# Substitutions in a minibinder against a FaeA/PapI family regulator

A phenylalanine just ahead of four consecutive prolines marks the site studied here, on a FaeA/PapI family transcriptional regulator from Enterobacter roggenkampii. The starting design was a three-helix minibinder of 89 residues.

Target sequence: MEVLVLQPEKYKSNNTDIGKSEMHKRNIYEQLLNLCSPVIFPPPPYDLWVKTRDIADKCNISIYSARLYLLELESDGKIMCSHQIVNNSLRWYPKMQF

Starting design: QSEEEKQKEEQVAELAEFLESMSPEEREEFIRQQKENVKKAIKKLMKKAKGKKKEIEKLKESEEVAEAIMDEGMKLLKKRLERRKKAQQ

Predicted complex (target, then binder):
Amino acid sequence: MEVLVLQPEKYKSNNTDIGKSEMHKRNIYEQLLNLCSPVIFPPPPYDLWVKTRDIADKCNISIYSARLYLLELESDGKIMCSHQIVNNSLRWYPKMQF
Amino acid sequence: QSEEEKQKEEQVAELAEFLESMSPEEREEFIRQQKENVKKAIKKLMKKAKGKKKEIEKLKESEEVAEAIMDEGMKLLKKRLERRKKAQQ
Repeated sequence: MEVLVLQPEKYKSNNTDIGKSEMHKRNIYEQLLNLCSPVIFPPPPYDLWVKTRDIADKCNISIYSARLYLLELESDGKIMCSHQIVNNSLRWYPKMQF
Repeated sequence: QSEEEKQKEEQVAELAEFLESMSPEEREEFIRQQKENVKKAIKKLMKKAKGKKKEIEKLKESEEVAEAIMDEGMKLLKKRLERRKKAQQ
């Protein structure tokens, strides 16, 4: 039996857009790491990388939002994108941390 | 030169540069850990690819490529270190 804990709303109902965006990016990055653990070099072939839908489902967000956050993570140098459609999806893999 | 061969050469060079930044002891541990991680990652992906013969073949090839790149990266590093050693004599 899980008890739902109602915390006082420390943050107003509309948190800053930067705070929500960063929370979603962090969660997405963590889920990608978990799905691909252990990360290897060189990466496996693209068709074995993670689909955008897999991330969206794990993070409980739309595929559209997931794609935008994943592109931001790639721009940040945290992950790689196939930059081509592989079996109906862009594909994602964490960038190995040297 | 094919695109695949060019990509392999780039990966080998990237690995060699990374290994060069490490001590000999760190290199040995990295290679050991990397080979172990490749086996774990491939095993995990094979579970997900159960019954998909084409994907299993790609996974076996990916494992072979990863080991070859480890070997070629160490080989390239040794060449660089020998050149540096001779230049200092």

The target's loop from S37 to P45 is largely nonpolar, and the site also takes in D47, L48 and the C-terminal F98. Structures and binding outcomes alike were predicted by computer, not measured. In each trial, a script made substitutions in the best binder so far, called the parent, which was replaced only when a variant ranked better.

## 1. Q34I, V38M and K44N

All three positions lay in binder helix 2. Q34 grazed target I40, F41 and M96, V38 rested on target I40, and K44 hydrogen-bonded to the target backbone at N34 and S37. The variant ranked worse. I34 met target F41 and M38 kept the old contact, but binder A41 left target I40. The backbone bonds also disappeared, probably because asparagine is too short to reach.

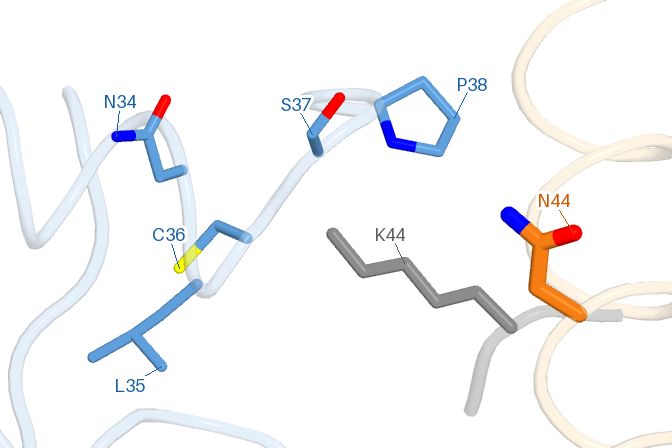
K44N beside target N34 to P38, with the old side chain gray, the new one orange and target residues blue. These views use one predicted model apiece and draw its polar contacts as dashes; the description keeps to bonds found in a majority of the models.

## 2. L15A, N37L and L45H

L15, in helix 1, brushed target F41, while N37 and L45, in helix 2, lay against target P38 and P44 respectively. These substitutions were predicted to be harmful. A15 remained marginal and H45 moved to target L48. L37 only skimmed target P38, which binder K40 also lost, so poorer coverage of that proline may have contributed.

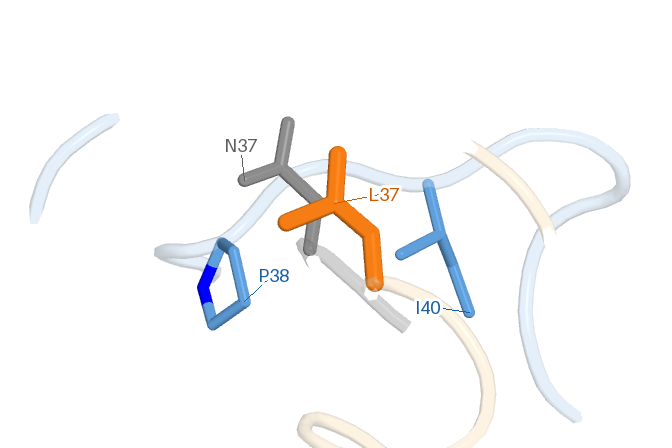
N37L with target P38 and I40.

## 3. Q34R, N37D and L59K

Q34 lightly touched target I40, F41 and M96, N37 met target P38, and L59, in helix 3, lay against target L48. The design ranked far worse, and no reliable complex emerged. Placing charged groups against nonpolar surface costs them their water, a plausible explanation that could not be checked against contacts.

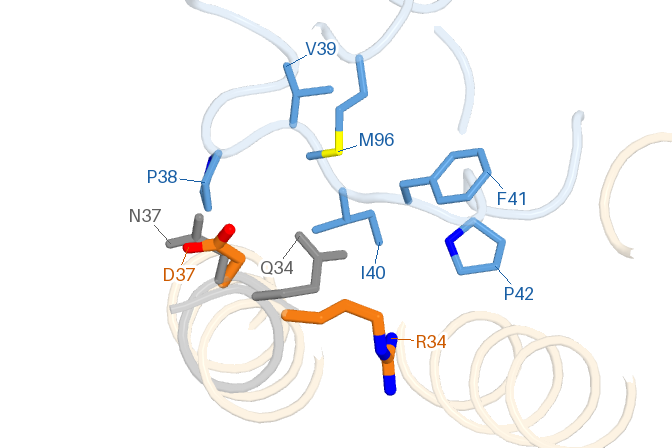
Q34R and N37D with target P38 to P42 and M96.

## 4. E36K, V65I and I69V

Neither E36 in helix 2 nor V65 in helix 3 consistently reached the target, whereas I69 contacted target P42. The combination was predicted to be helpful and became the parent. K36 stayed clear of the target, I65 grazed its P42, and V69 met both its F41 and P42. Redistributing bulk along helix 3 may have improved the fit, although the charge reversal could also have mattered.

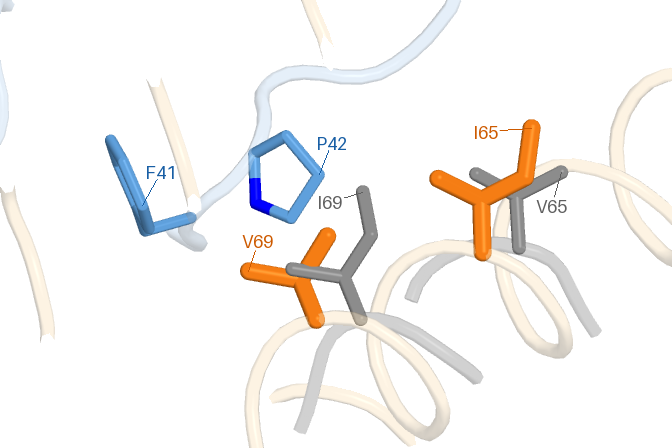
I69V and V65I with target F41 and P42.

## 5. V38L and L59F

These substitutions enlarged the side chains facing target I40 and L48, respectively. The pair was predicted to be very harmful. Both residues kept their partners and binder A66 gained target P42, but binder A41 lost target I40. The contacts did not account for so large a decline, though crowding was possible.

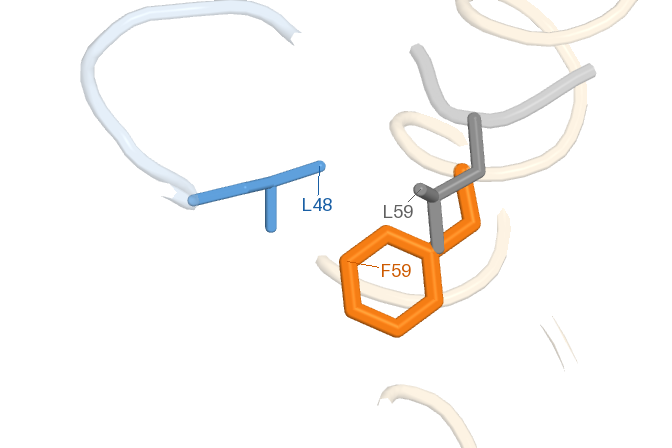
L59F with target L48.

## 6. K40W and S62V

K40, in helix 2, leaned on target P38, and S62, in helix 3, skirted target P43 to P45. The result ranked worse than the parent. W40 stayed on target P38 and V62 engaged target P44 and P45, yet binder A41 again lost target I40. The added bulk may have held helix 2 away from the loop.

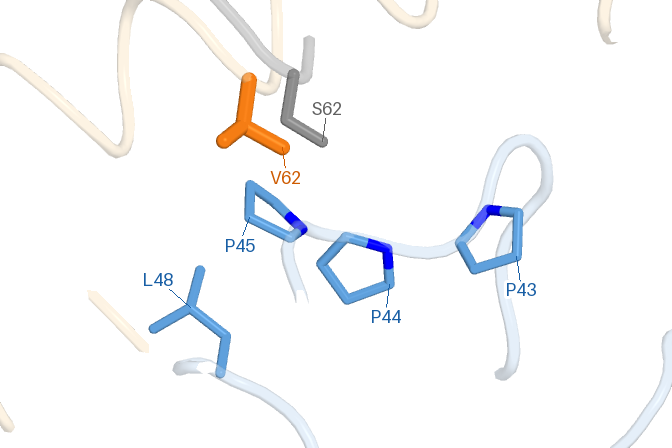
S62V with target P43, P44, P45 and L48.

## 7. F18L, N37R and A66K

F18, in helix 1, contacted target F98, N37 contacted target P38, and A66, in helix 3, lay at the edge of target F41 and P42. This variant ranked far worse, with no dependable binding arrangement. As in trial 3, charge had been introduced beside the nonpolar loop, where long side chains may also have lacked room.

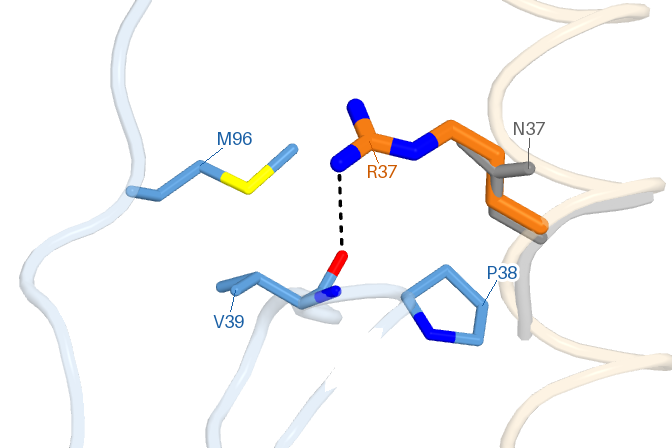
N37R with target P38, V39 and M96.

## 8. L15I, F30T and A66V

L15 brushed target F41 and F98, F30 in helix 2 lay against target F98, and A66 brushed target F41 and P42. The set was predicted to be harmful. I15 and V66 firmed up their contacts, but T30 no longer reached the target and binder A41 lost target I40. Those losses, including a ring against the terminal phenylalanine, may have outweighed the gains.

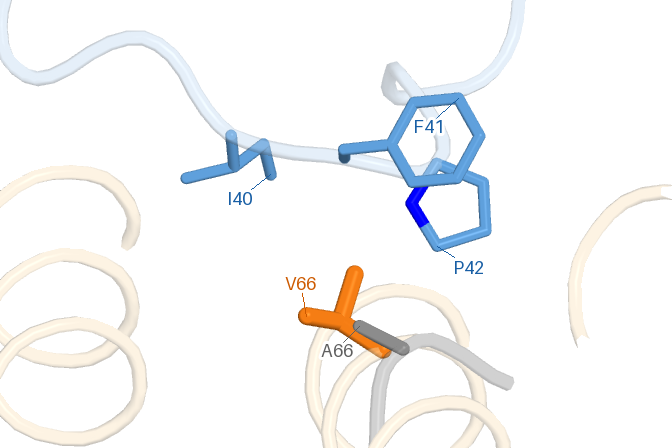
A66V with target I40, F41 and P42.

## 9. Q11K and F18K

In helix 1, Q11 lay across target F41 and P42, and F18 met target F98. The double substitution ranked better and was carried forward. Both lysines kept those contacts, while binder L15 settled onto target F41 and binder E55 onto target L48. Lysine may have suited these positions because its hydrocarbon stem can cover a ring while its charged tip stays in water.

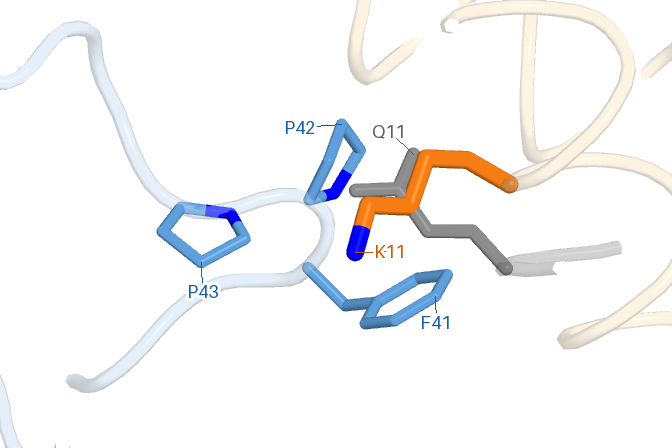
Q11K with target F41, P42 and P43.

## 10. E14Y, V38T and L59K

E14, in helix 1, contacted target F41, V38 contacted target I40, and L59 contacted target L48. A large harmful effect was predicted, and the binder could not be placed with confidence. L59K had also appeared in trial 3, which suggested that lysine fitted poorly against the target leucine, but neither trial isolated it.

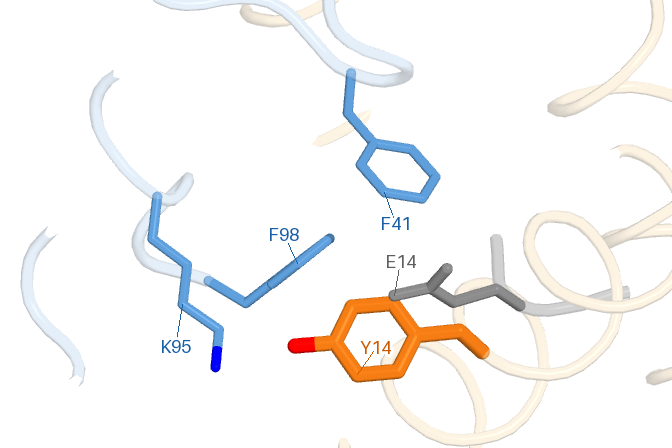
E14Y with target F41, K95 and F98.

## 11. K11E, L15I and K18N

Along helix 1, K11 touched target F41 and P42, L15 touched target F41, and K18 touched target F98. The substitutions were predicted to be harmless, without improving on the parent. All three positions kept their partners, I15 added target F98, and binder V69 lost target F41. Positive charge therefore seemed dispensable at binder positions 11 and 18.

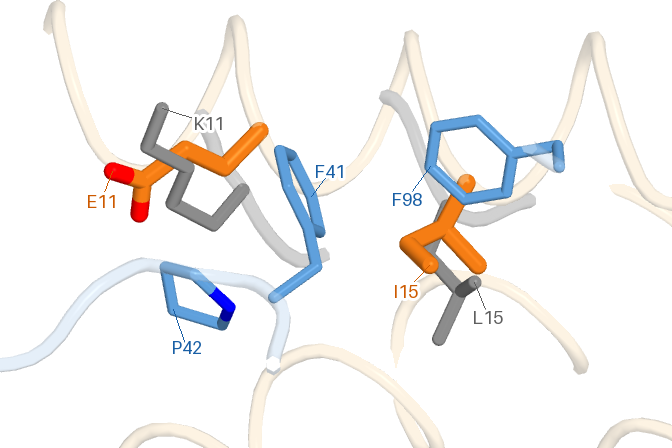
K11E and L15I with target F41, P42 and F98.

## 12. F30Y, L45F and E55D

F30 lay against target M96 and F98, L45 only grazed target L48, and E55, in helix 3, rested on that same leucine. The variant ranked better and became the parent. F45 spanned target I40, P44, L48 and Y93, and Y30 retained target F98. D55 met target P45 and L48, despite lying near the like charge of target D47.

The binder also shifted. Its Q7 reached target F41, which E14 and L15 left, and its K11 exchanged target P42 for F98 and a hydrogen bond to the M96 backbone. The broad nonpolar contact of F45 offered one explanation, but could not be separated from the other changes.

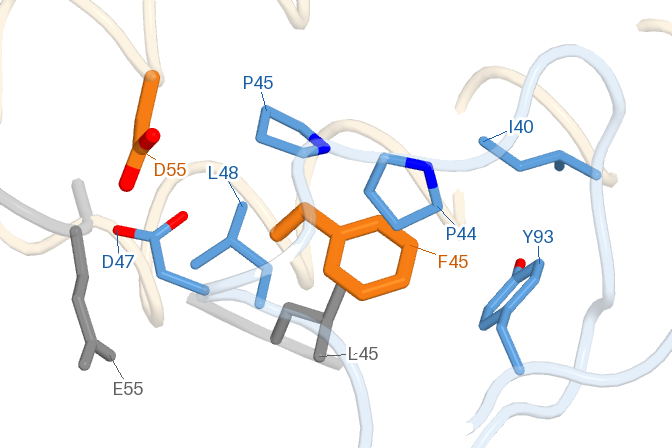
L45F and E55D with target I40, P44, P45, D47, L48 and Y93.

## 13. K11L, D55K and A66M

K11 touched target F41 and F98 and bonded to the M96 backbone, D55 touched target P45 and L48, and A66 grazed target F41 and P42. Together the substitutions were predicted to be harmful. K55 formed a salt bridge with target D47 and M66 reached target I40, F41 and M96, but L11 could not make the backbone bond. Binder Q34, K40 and A41 lost contacts, suggesting that helix 2 had been displaced.

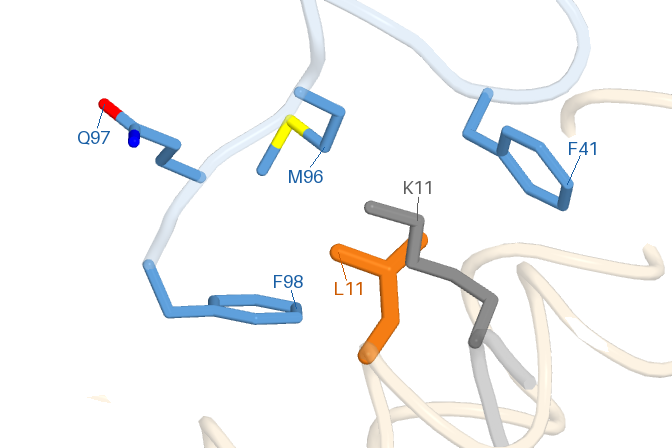
K11L with target F41, M96, Q97 and F98.

## 14. Y30F and K58R

Y30 faced target F98, and K58, in helix 3, faced target P45. The ranking was essentially unchanged, and the parent was kept. Both replacements preserved these contacts, so the tyrosine hydroxyl appeared unnecessary and either long basic side chain seemed able to lie along the proline.

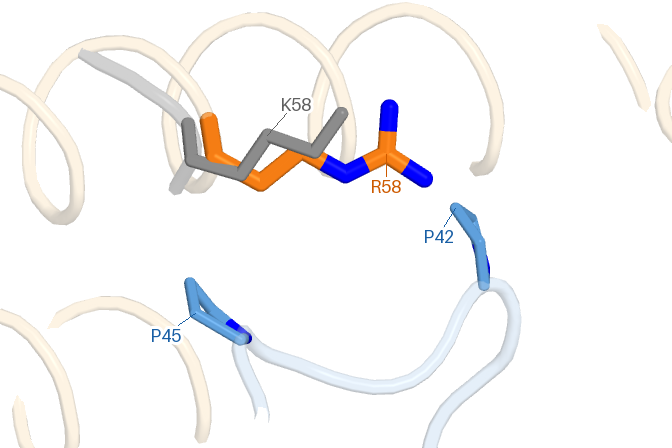
K58R with target P42 and P45.

## 15. F45H and K58A

F45 covered target I40, P44, L48 and Y93, while K58 touched target P45. The pair was predicted to be harmless and was not adopted. H45 retained only target P44, and A58 still met target P45. That the narrower contact cost so little argued against crediting phenylalanine alone for trial 12.

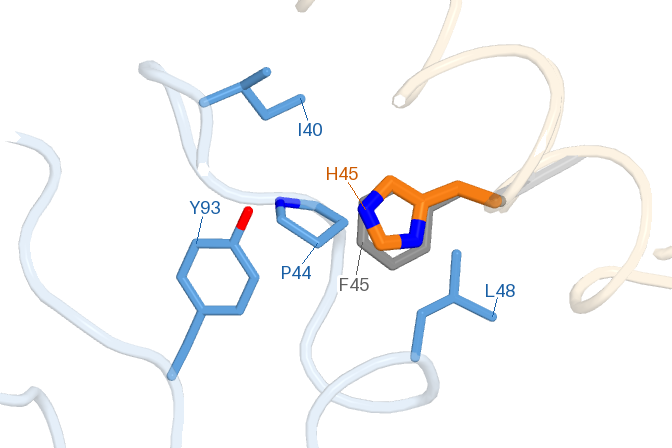
F45H with target I40, P44, L48 and Y93.

## 16. K40I, D55H and S62A

K40 contacted target P38, D55 sat by target P45, D47 and L48, and S62 contacted target P42. This design ranked about level with the parent, which remained. The substituted positions 40 and 62 kept their proline partners. H55 hydrogen-bonded to target D47, but binder K52 lost its salt bridge to that aspartate, so the two effects may have cancelled.

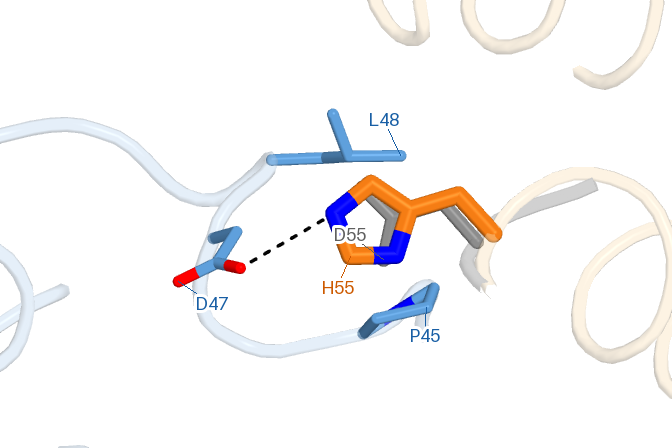
D55H with target P45, D47 and L48.

## 17. E14F, K44Y and L59I

E14 lay against target F98 and bonded to its backbone, K44 bonded to the target backbone at L35 and S37, and L59 covered target P44, P45 and L48. The variant ranked far worse, and the binder moved. F14 met target V3 and F98, Y44 met target P38, and I59 kept only target P45. Binder L15, K18 and Y30 all left target F98. The backbone bonds that had been lost may have helped hold the binder in register.

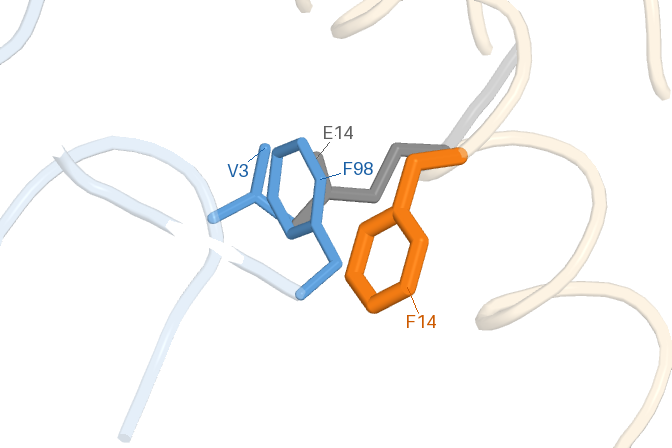
E14F with target V3 and F98, the old binder laid onto the new pose.

## 18. F45W and L59Q

F45 touched target I40, P44, L48 and Y93, and L59 touched target P44, P45 and L48. The prediction for this pair was harmful. W45 spread over target P43 and P45 at the expense of Y93, whereas Q59 fell out of contact. Binder K52 and D55 also lost their partners. A larger ring apparently could not make up for losing the leucine.

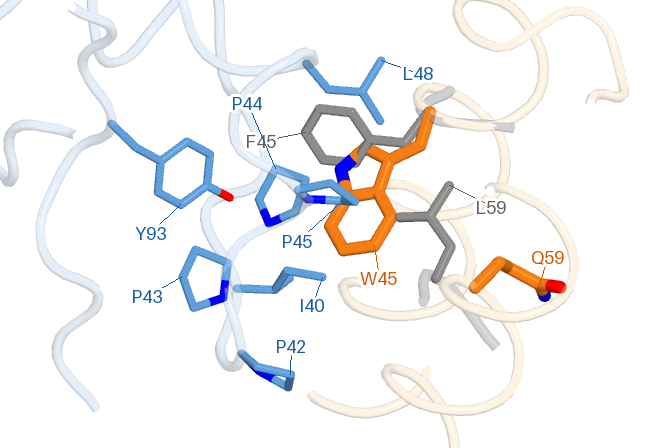
F45W and L59Q with target I40, P42 to P45, L48 and Y93.

## The resulting design

The best design came from trial 12 and carried Q11K, F18K, F30Y, E36K, L45F, E55D, V65I and I69V. It ranked far better than the start, and its interface was predicted with confidence.

Final design: QSEEEKQKEEKVAELAEKLESMSPEEREEYIRQQKKNVKKAIKKFMKKAKGKKKDIEKLKESEEIAEAVMDEGMKLLKKRLERRKKAQQ

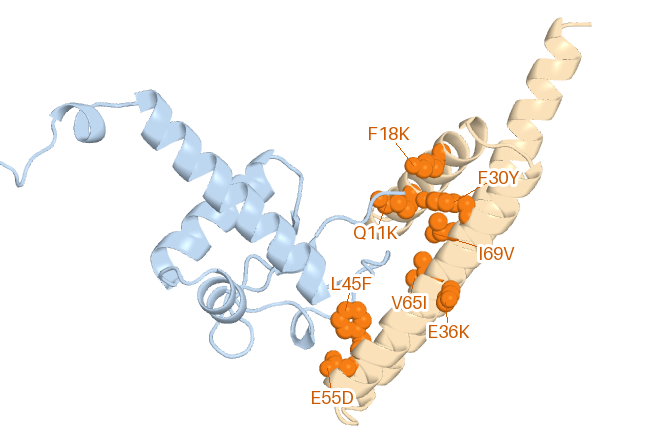
The whole final complex, with the target pale blue, the binder pale orange and side chains that differ from the start as orange spheres.

## What the target wants from a binder

The predictions favored close nonpolar coverage of the target loop, flanked by hydrogen bonds to exposed backbone. Because substitutions were always combined, each preference remains an inference.

On the binder, A41 lay against target P38 and I40, F45 and L59 covered the region of target P44 and L48, and I65 and V69 met target P42 and F41. Position 45 tolerated histidine in the later design, but every variant that replaced L59 ranked worse. Around target F98, the predictions favored a ring at binder position 30 and accepted polar residues at 18. Binder K11, E14 and K44 supplied the backbone hydrogen bonds, which called for long, polar side chains. Positions 55 and 58 were more permissive, and a new bond to target D47 brought no net gain.

The changes to avoid were added bulk or charge close to the loop, particularly at binder positions 37, 38 and 66, and removal of the backbone bonds. Whenever binder A41 lost target I40, predicted binding declined, even when new contacts formed elsewhere.